Shaping an antibody against a DUF4375 domain-containing protein

Our starting design is an antibody Fv that sits against the helices and loops of a DUF4375 domain-containing protein from Bacillaceae. Every structure here is a model, and every binding outcome is a prediction drawn from it, with nothing measured.

The target: MGRLEFEDWEQRWKELFEKLEKEGYINLSSDERLWYNVRGFIDAINSGGIGSFYIDKWFENMNDTLDDLKKLEANNAIEMLNQVNELLPKGILLRDPDEISDVFANMDEQSEEFDEFLNELNEKFEEDIEDELETKLDEVVKRLLN

The starting design: VH: QVQLQESGPGLVKPSETLSLTCTVSGGSVSNLDYAWGWIRQPPGKGLEWIGSIWNRFYRLYNPSLKSRVTISVDTSKNQFSLKMNSMTAADTAVYYCARITVVVVNPETGQVGLAFDYWGQGTLVTVSS VL: QSALTQPPSVSGAPGQRVAISCTGSSAIFLGGYGIHWYQQLPRTAPKLLIYGNSKRASGVPDRFSGSQSGTSASLVITGLQPEDEADYFCQSLDYDILAFVFGTGTKVTVL

Here is the predicted structure of the unmutated complex.
Amino acid sequence: MGRLEFEDWEQRWKELFEKLEKEGYINLSSDERLWYNVRGFIDAINSGGIGSFYIDKWFENMNDTLDDLKKLEANNAIEMLNQVNELLPKGILLRDPDEISDVFANMDEQSEEFDEFLNELNEKFEEDIEDELETKLDEVVKRLLN
Amino acid sequence: QVQLQESGPGLVKPSETLSLTCTVSGGSVSNLDYAWGWIRQPPGKGLEWIGSIWNRFYRLYNPSLKSRVTISVDTSKNQFSLKMNSMTAADTAVYYCARITVVVVNPETGQVGLAFDYWGQGTLVTVSS
Amino acid sequence: QSALTQPPSVSGAPGQRVAISCTGSSAIFLGGYGIHWYQQLPRTAPKLLIYGNSKRASGVPDRFSGSQSGTSASLVITGLQPEDEADYFCQSLDYDILAFVFGTGTKVTVL
Repeated sequence: MGRLEFEDWEQRWKELFEKLEKEGYINLSSDERLWYNVRGFIDAINSGGIGSFYIDKWFENMNDTLDDLKKLEANNAIEMLNQVNELLPKGILLRDPDEISDVFANMDEQSEEFDEFLNELNEKFEEDIEDELETKLDEVVKRLLN
Repeated sequence: QVQLQESGPGLVKPSETLSLTCTVSGGSVSNLDYAWGWIRQPPGKGLEWIGSIWNRFYRLYNPSLKSRVTISVDTSKNQFSLKMNSMTAADTAVYYCARITVVVVNPETGQVGLAFDYWGQGTLVTVSS
Repeated sequence: QSALTQPPSVSGAPGQRVAISCTGSSAIFLGGYGIHWYQQLPRTAPKLLIYGNSKRASGVPDRFSGSQSGTSASLVITGLQPEDEADYFCQSLDYDILAFVFGTGTKVTVL
């Protein structure tokens, strides 16, 4: 069958958000958490590129998102995140996760090379990664719809 | 053993741009464990940090100099560079490049600091008409 | 601007003990970044001497020691030697503005 459409999963997604509000993130099932984190990853990149994932609250769940991508065997997405994570200043300058947007602004403001690096990652996401992720995510969402 | 060597002009005219290069040997400017910095010392005076670069892209500058300083990395030559615009006589100094490393301050709390563990020999830059 | 303040000079005879203070704002010390010390021999580049308040860099004799308490740090040289005649600078990081700060410097003279 084809890919899932918005109308196929919209109601279940609303139920996921209701569960988040009532019970909290920690109480999501493995498949629910995976859906939440991977959908957040895809949507952040599509709305503003890979930098948006780091600036938005999705970064708070980075380790869980990496684990969820491992469950999908999404090695290219994992490598994409690792390439950016290696460039973050080592511990002393990231004292508070809320400062991550300032770090990105610093690097982007002062380097066309950094912009080009992120743009290359965004192009690879569009060409090689997004469709694989959406297809693999659909299989997880189908389990949740049943 | 890491070694650093400054190169560039010893004489700069007022209002012109200083351009210095630091060549790194025995190590890599691309090593993500380290940052790279520029420090200056006016004759007979103390040390003043100019700026530093981390991981090719993350830059911190002395706020008093920020408007006229640029630090960059050339990985193919294993070098990092300083440009400083609008030089004046007050900018006459010995200019040093240095490597910055993370050091443990308190292992029980995980507190760390930043120190300059290797320095170049320094190069005198005179700003004169 | 925010500064680490050191005495301009200290002196001692060979074999004596000298101490160099380094004092600054609580923001520098409460950041937990530690105080690091550099020796600058005449006409040479600075060299890392002490890091993390008290740890000696490689090759530094144990007559050099450092400590930190409150908003003050100290470098102590025991058994003062003629080759210890140099300028000494402390250094840390200002937490609020993420700027490296060097002390005002101390000339050690061996009599």

Numbering runs sequentially along each chain. Antibody residues carry VH or VL, and the rest belong to the target.

CDR-H2 supplies much of the contact. VH F57 lies against L87, M107, E113 and F114, while VH Y58 nestles among P89, L93, V103, N106 and M107. Nearby, CDR-H3 and CDR-L1 meet I92, and CDR-L3 reaches L93 and R95. This design is our running best as we begin.

In the VH N55->W and VH Y58->V variant, the binder's predicted hold on the target is far weaker. VH N55 normally hydrogen-bonds to the backbone of L87 and L88. Tryptophan probably cannot copy that geometry, and valine fills much less space than the ring of VH Y58. The variant has no reliable placement, so either mutation could be responsible.

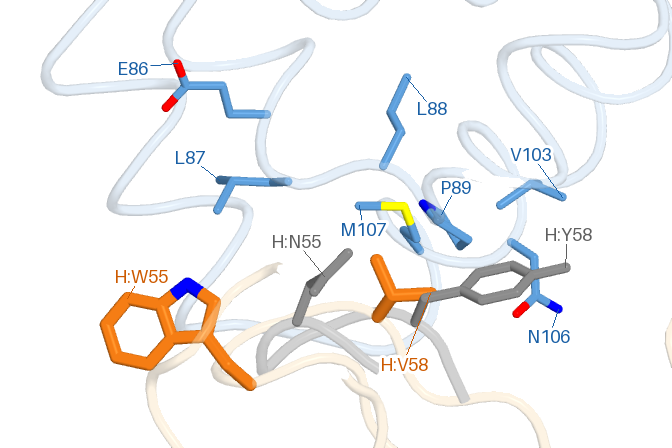
VH Y58->V and VH N55->W, with old side chains in gray, new ones in orange, and target residues including L87, L88, P89 and M107 in blue. The close-ups each come from a single predicted structure, whose polar contacts are dashed; the discussion ignores those that don't recur across predictions.

The VH V112->S and VL L98->Y variant is expected to gain affinity. The serine still rests on I92, which VH V102 now touches too. The tyrosine keeps leucine's contact with L93, leans against R95 and hydrogen-bonds to R95 and E99. A ring with a polar tip plausibly suits this border between hydrophobic and charged surface, though we cannot separate the two mutations. Both carry forward.

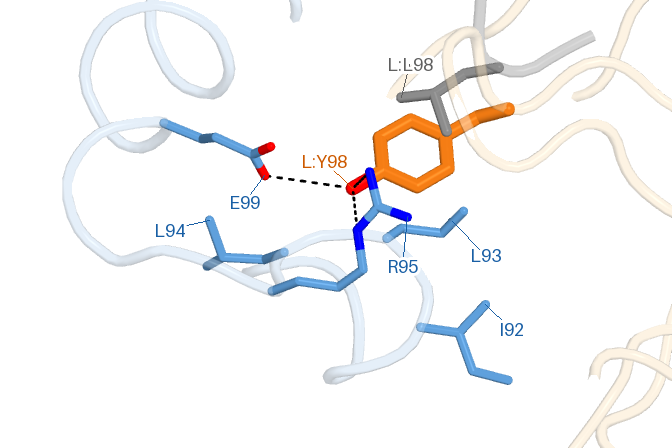
VL L98->Y beside target L93, R95 and E99.

Let's talk about VH N55->I with VH R59->T. The pair badly hurts predicted binding, leaving no dependable pose. In the running best, VH N55 bonds to the backbone of L88, which isoleucine's side chain cannot do. VH R59 bonds to N106 through its own backbone, so any harm from threonine may be indirect.

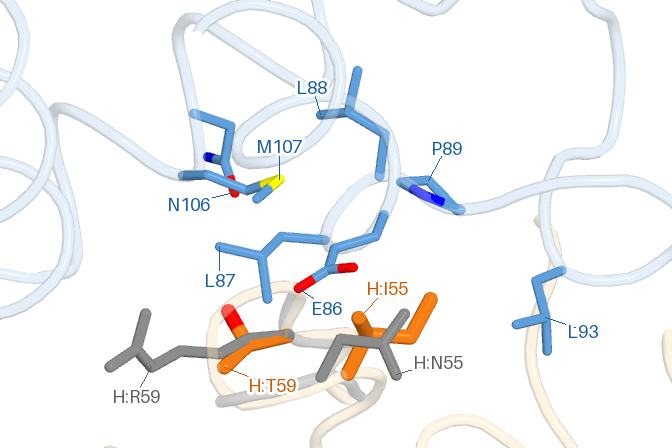
VH N55->I and VH R59->T near target L87, L88 and N106.

Consider VH R56->V with VH R59->K. Relative to the running best, computed affinity is sharply lowered. Valine cannot keep the salt bridge from VH R56 to E113, while lysine preserves the charge near N106 but changes the shape. With the pose unresolved, the missing bridge is only a candidate explanation.

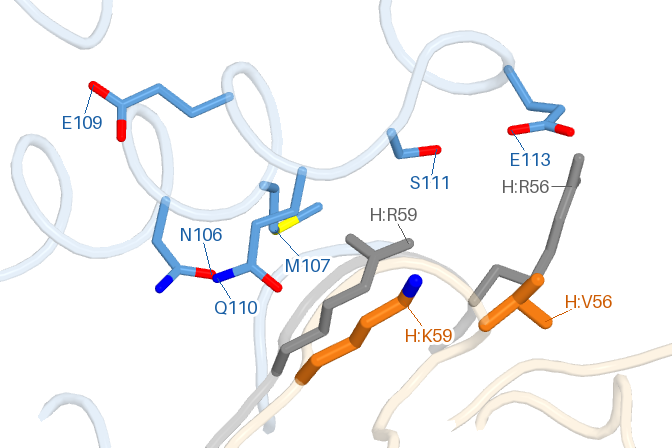
VH R59->K and VH R56->V with target N106, Q110 and E113.

Modelled binding by the VL Y95->H and VL Y98->F variant trails the running best by a wide margin, and its placement is uncertain. Histidine offers a smaller ring where VL Y95 lies against R95. Phenylalanine lacks the hydroxyl that presumably links VL Y98 to R95 and E99.

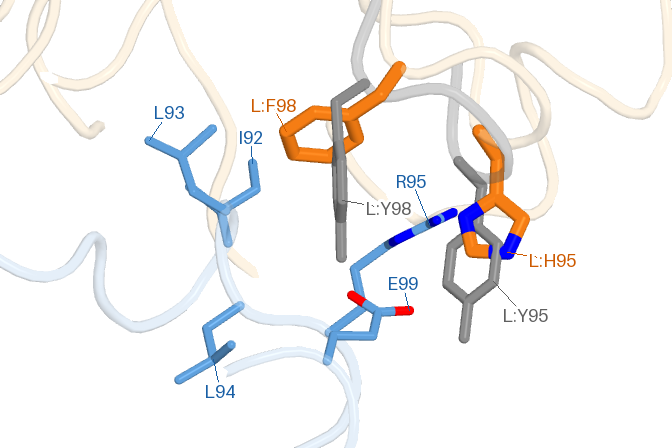
VL Y98->F and VL Y95->H around target L93, R95 and E99.

In this model, VH Y58->R with VH Y61->F appears to leave the binder much worse at binding. VH Y61 only grazes Q110 at this stage, whereas VH Y58 occupies a largely hydrophobic patch. A charge there could be costly, although we have no trustworthy pose to check.

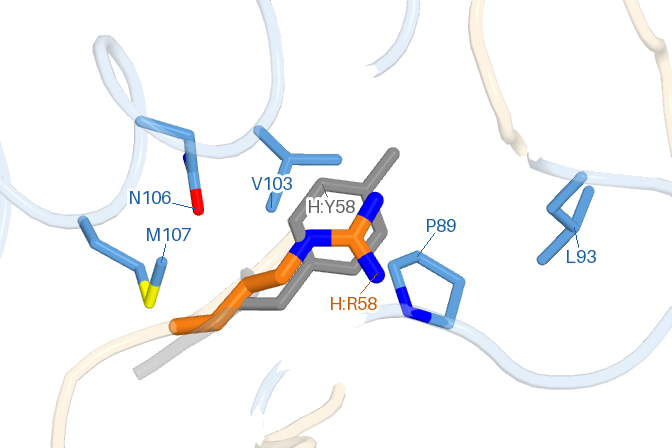
VH Y58->R among target P89, L93, V103 and M107.

In the VH W54->Y and VL Y95->E variant, the predicted hold is far weaker. The mutations shrink the ring that covers L93 and remove the one against R95. You might expect glutamate to pair with that arginine, but no convincing complex emerges to support the idea.

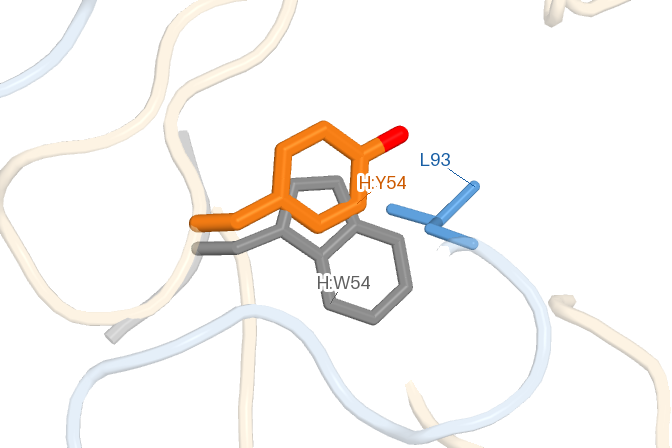
VH W54->Y next to target L93.

The VH L32->K and VH Y58->M variant is predicted to lose a great deal of affinity. Lysine could in principle attract E86, which VH L32 touches, and methionine is hydrophobic like the patch around VH Y58. Yet the antibody finds no clear position. Perhaps that patch needs the flat shape of a ring.

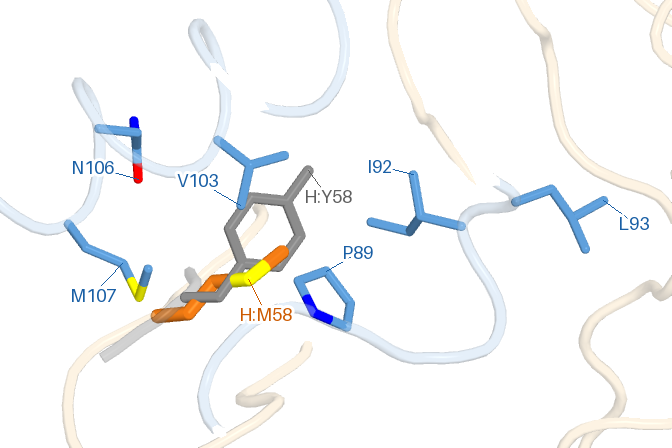
VH Y58->M among target P89, L93, V103 and M107.

Let's talk about VH F57->K with VH R59->P. Together they severely hurt modelled binding, and the new contacts cannot be read reliably. Lysine puts a charge where a ring meets L87, M107 and F114. Proline constrains the backbone and removes its amide hydrogen, which may disrupt the bond to N106.

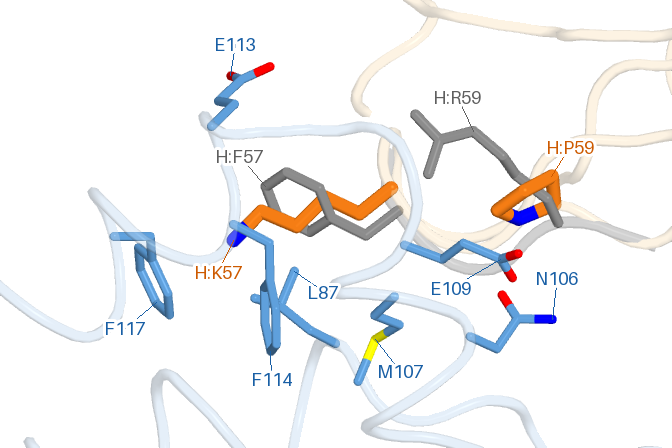
VH F57->K and VH R59->P, laid onto the earlier design's pose, near target L87, N106, M107 and F114.

Consider VH L32->R with VH Y58->T. Predicted affinity is greatly lowered, with no settled pose. Again a positive charge replaces the leucine beside E86, and again VH Y58 loses its ring. Threonine is probably too short to span the patch from P89 to M107, though the arginine may share the blame.

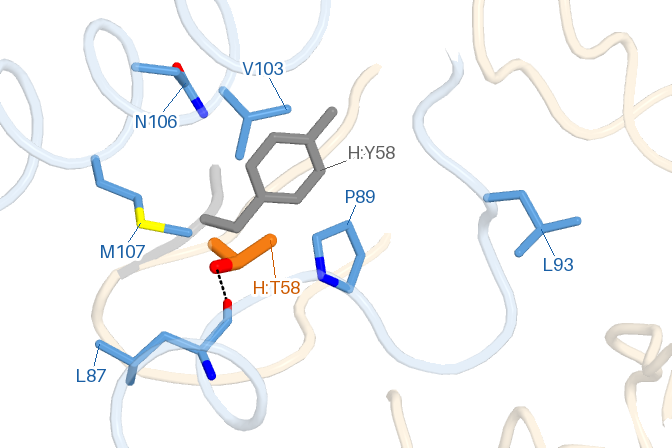
VH Y58->T facing target P89, V103 and M107.

Computed binding by the VH S112->Q and VL Y95->R variant trails the running best. The glutamine only brushes I92, and the arginine trades tyrosine's packing and backbone bond with R95 for a likely repulsion between positive charges. VL Y33 gains a bond to the I92 backbone, but VH L60 leaves L93 and VH V102 leaves I92.

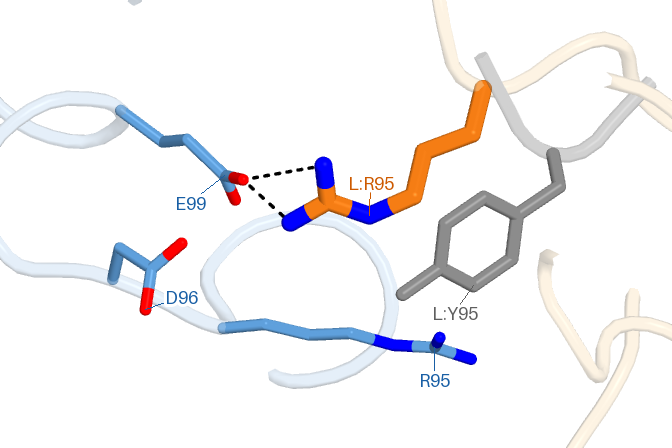
VL Y95->R near target R95, D96 and E99.

In this model, VH V102->I with VL Y95->M appears to leave binding about the same. The isoleucine contacts K90 in place of I92, the methionine contacts L93 in place of R95, and VL Y98 stops packing against L93 and R95. Gains may offset losses, and the running best stays.

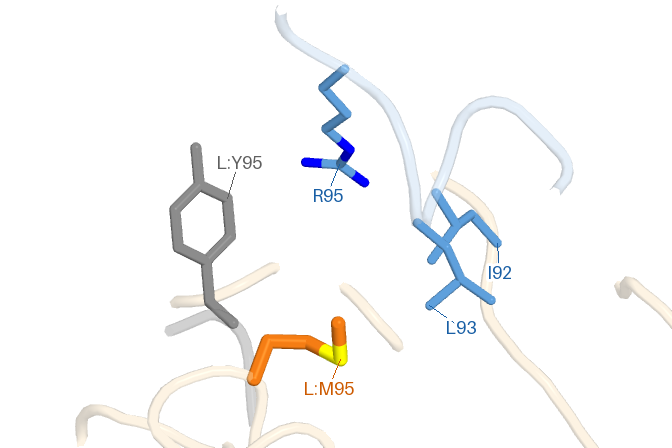
VL Y95->M beside target I92, L93 and R95.

In the VH L32->F and VH V102->Y variant, the predicted hold is stronger. Phenylalanine extends leucine's contact with E86 to L87, and tyrosine exchanges valine's contact with I92 for a hydrogen bond to the K90 backbone. The longer reach of these rings seems to outweigh the packing lost between VH L60 and L93 and between VH S112 and I92. Both mutations carry forward.

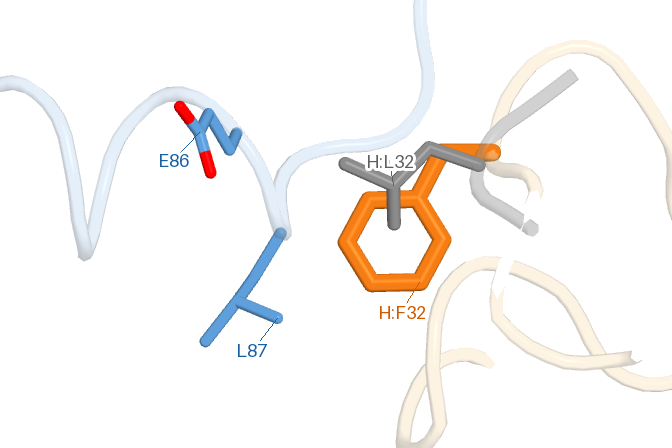
VH L32->F against target E86 and L87.

The VH Y61->L and VH S112->V variant is expected to gain affinity. VH Y61 by now touches and hydrogen-bonds to Q110, and leucine hardly reaches it. However, Q110 picks up bonds to VH R59 and the backbone of VH V69, and rests against VH T70. The smaller side chain may make room for this arrangement. The restored valine, like the serine, only skims I92, but we cannot rule out its contribution. Both carry forward.

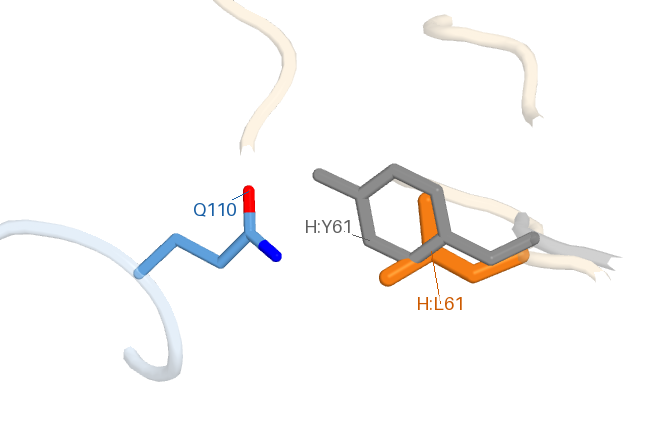
VH Y61->L beside target Q110.

Let's talk about VH F57->W with VL L93->F. The pair hurts predicted binding. Tryptophan keeps the old contacts, adds F117 and hydrogen-bonds to S111 and E113, while VL F93 loses leucine's faint touch on I92. Elsewhere, VH Y102 loses its bond to K90, and VL Y95 and VL Y98 lose theirs to R95. The added bulk may shift the antibody enough to cancel the local gain.

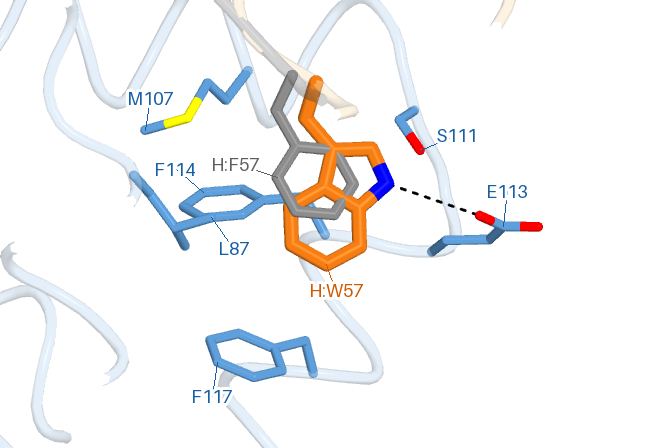
VH F57->W with target S111, E113, F114 and F117.

The best design overall therefore carries VH L32->F, VH Y61->L, VH V102->Y and VL L98->Y. It has a confidently modelled interface and is predicted to bind far better than the start.

Its sequence: VH: QVQLQESGPGLVKPSETLSLTCTVSGGSVSNFDYAWGWIRQPPGKGLEWIGSIWNRFYRLLNPSLKSRVTISVDTSKNQFSLKMNSMTAADTAVYYCARITYVVVNPETGQVGLAFDYWGQGTLVTVSS VL: QSALTQPPSVSGAPGQRVAISCTGSSAIFLGGYGIHWYQQLPRTAPKLLIYGNSKRASGVPDRFSGSQSGTSASLVITGLQPEDEADYFCQSLDYDIYAFVFGTGTKVTVL

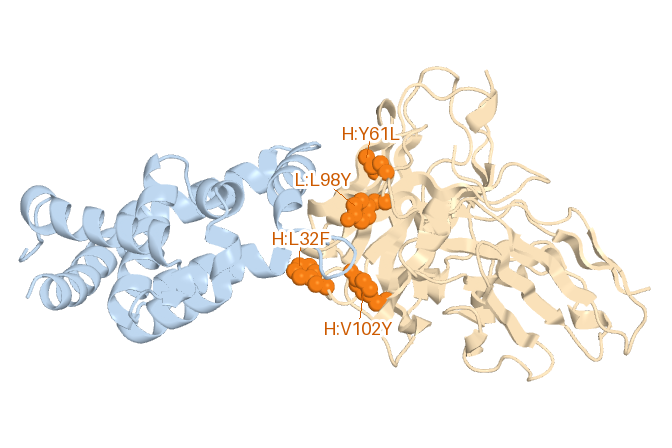
The whole final complex, with the target in pale blue, the binder in pale orange and side chains that differ from the start as orange spheres.

So what does this target want? Remembering that the mutations come in pairs, the predictions favor an aromatic core of VH W54, VH F57 and VH Y58 over L87, L93 and M107, with the small amide of VH N55 bonding to target backbone. Around that core they favor rings: VH F32 on E86 and L87, VH Y102 at K90 and I92, and VL Y98 offering its hydroxyl to R95 and E99. They also favor leucine at VH 61, with Q110 meeting VH R59 and the framework, and an uncharged packing residue such as tyrosine at VL 95. They argue against bulky hydrophobic replacements for VH N55, nonaromatic residues in the core, positive charge beside R95, and extra bulk that wins contacts locally while costing hydrogen bonds elsewhere.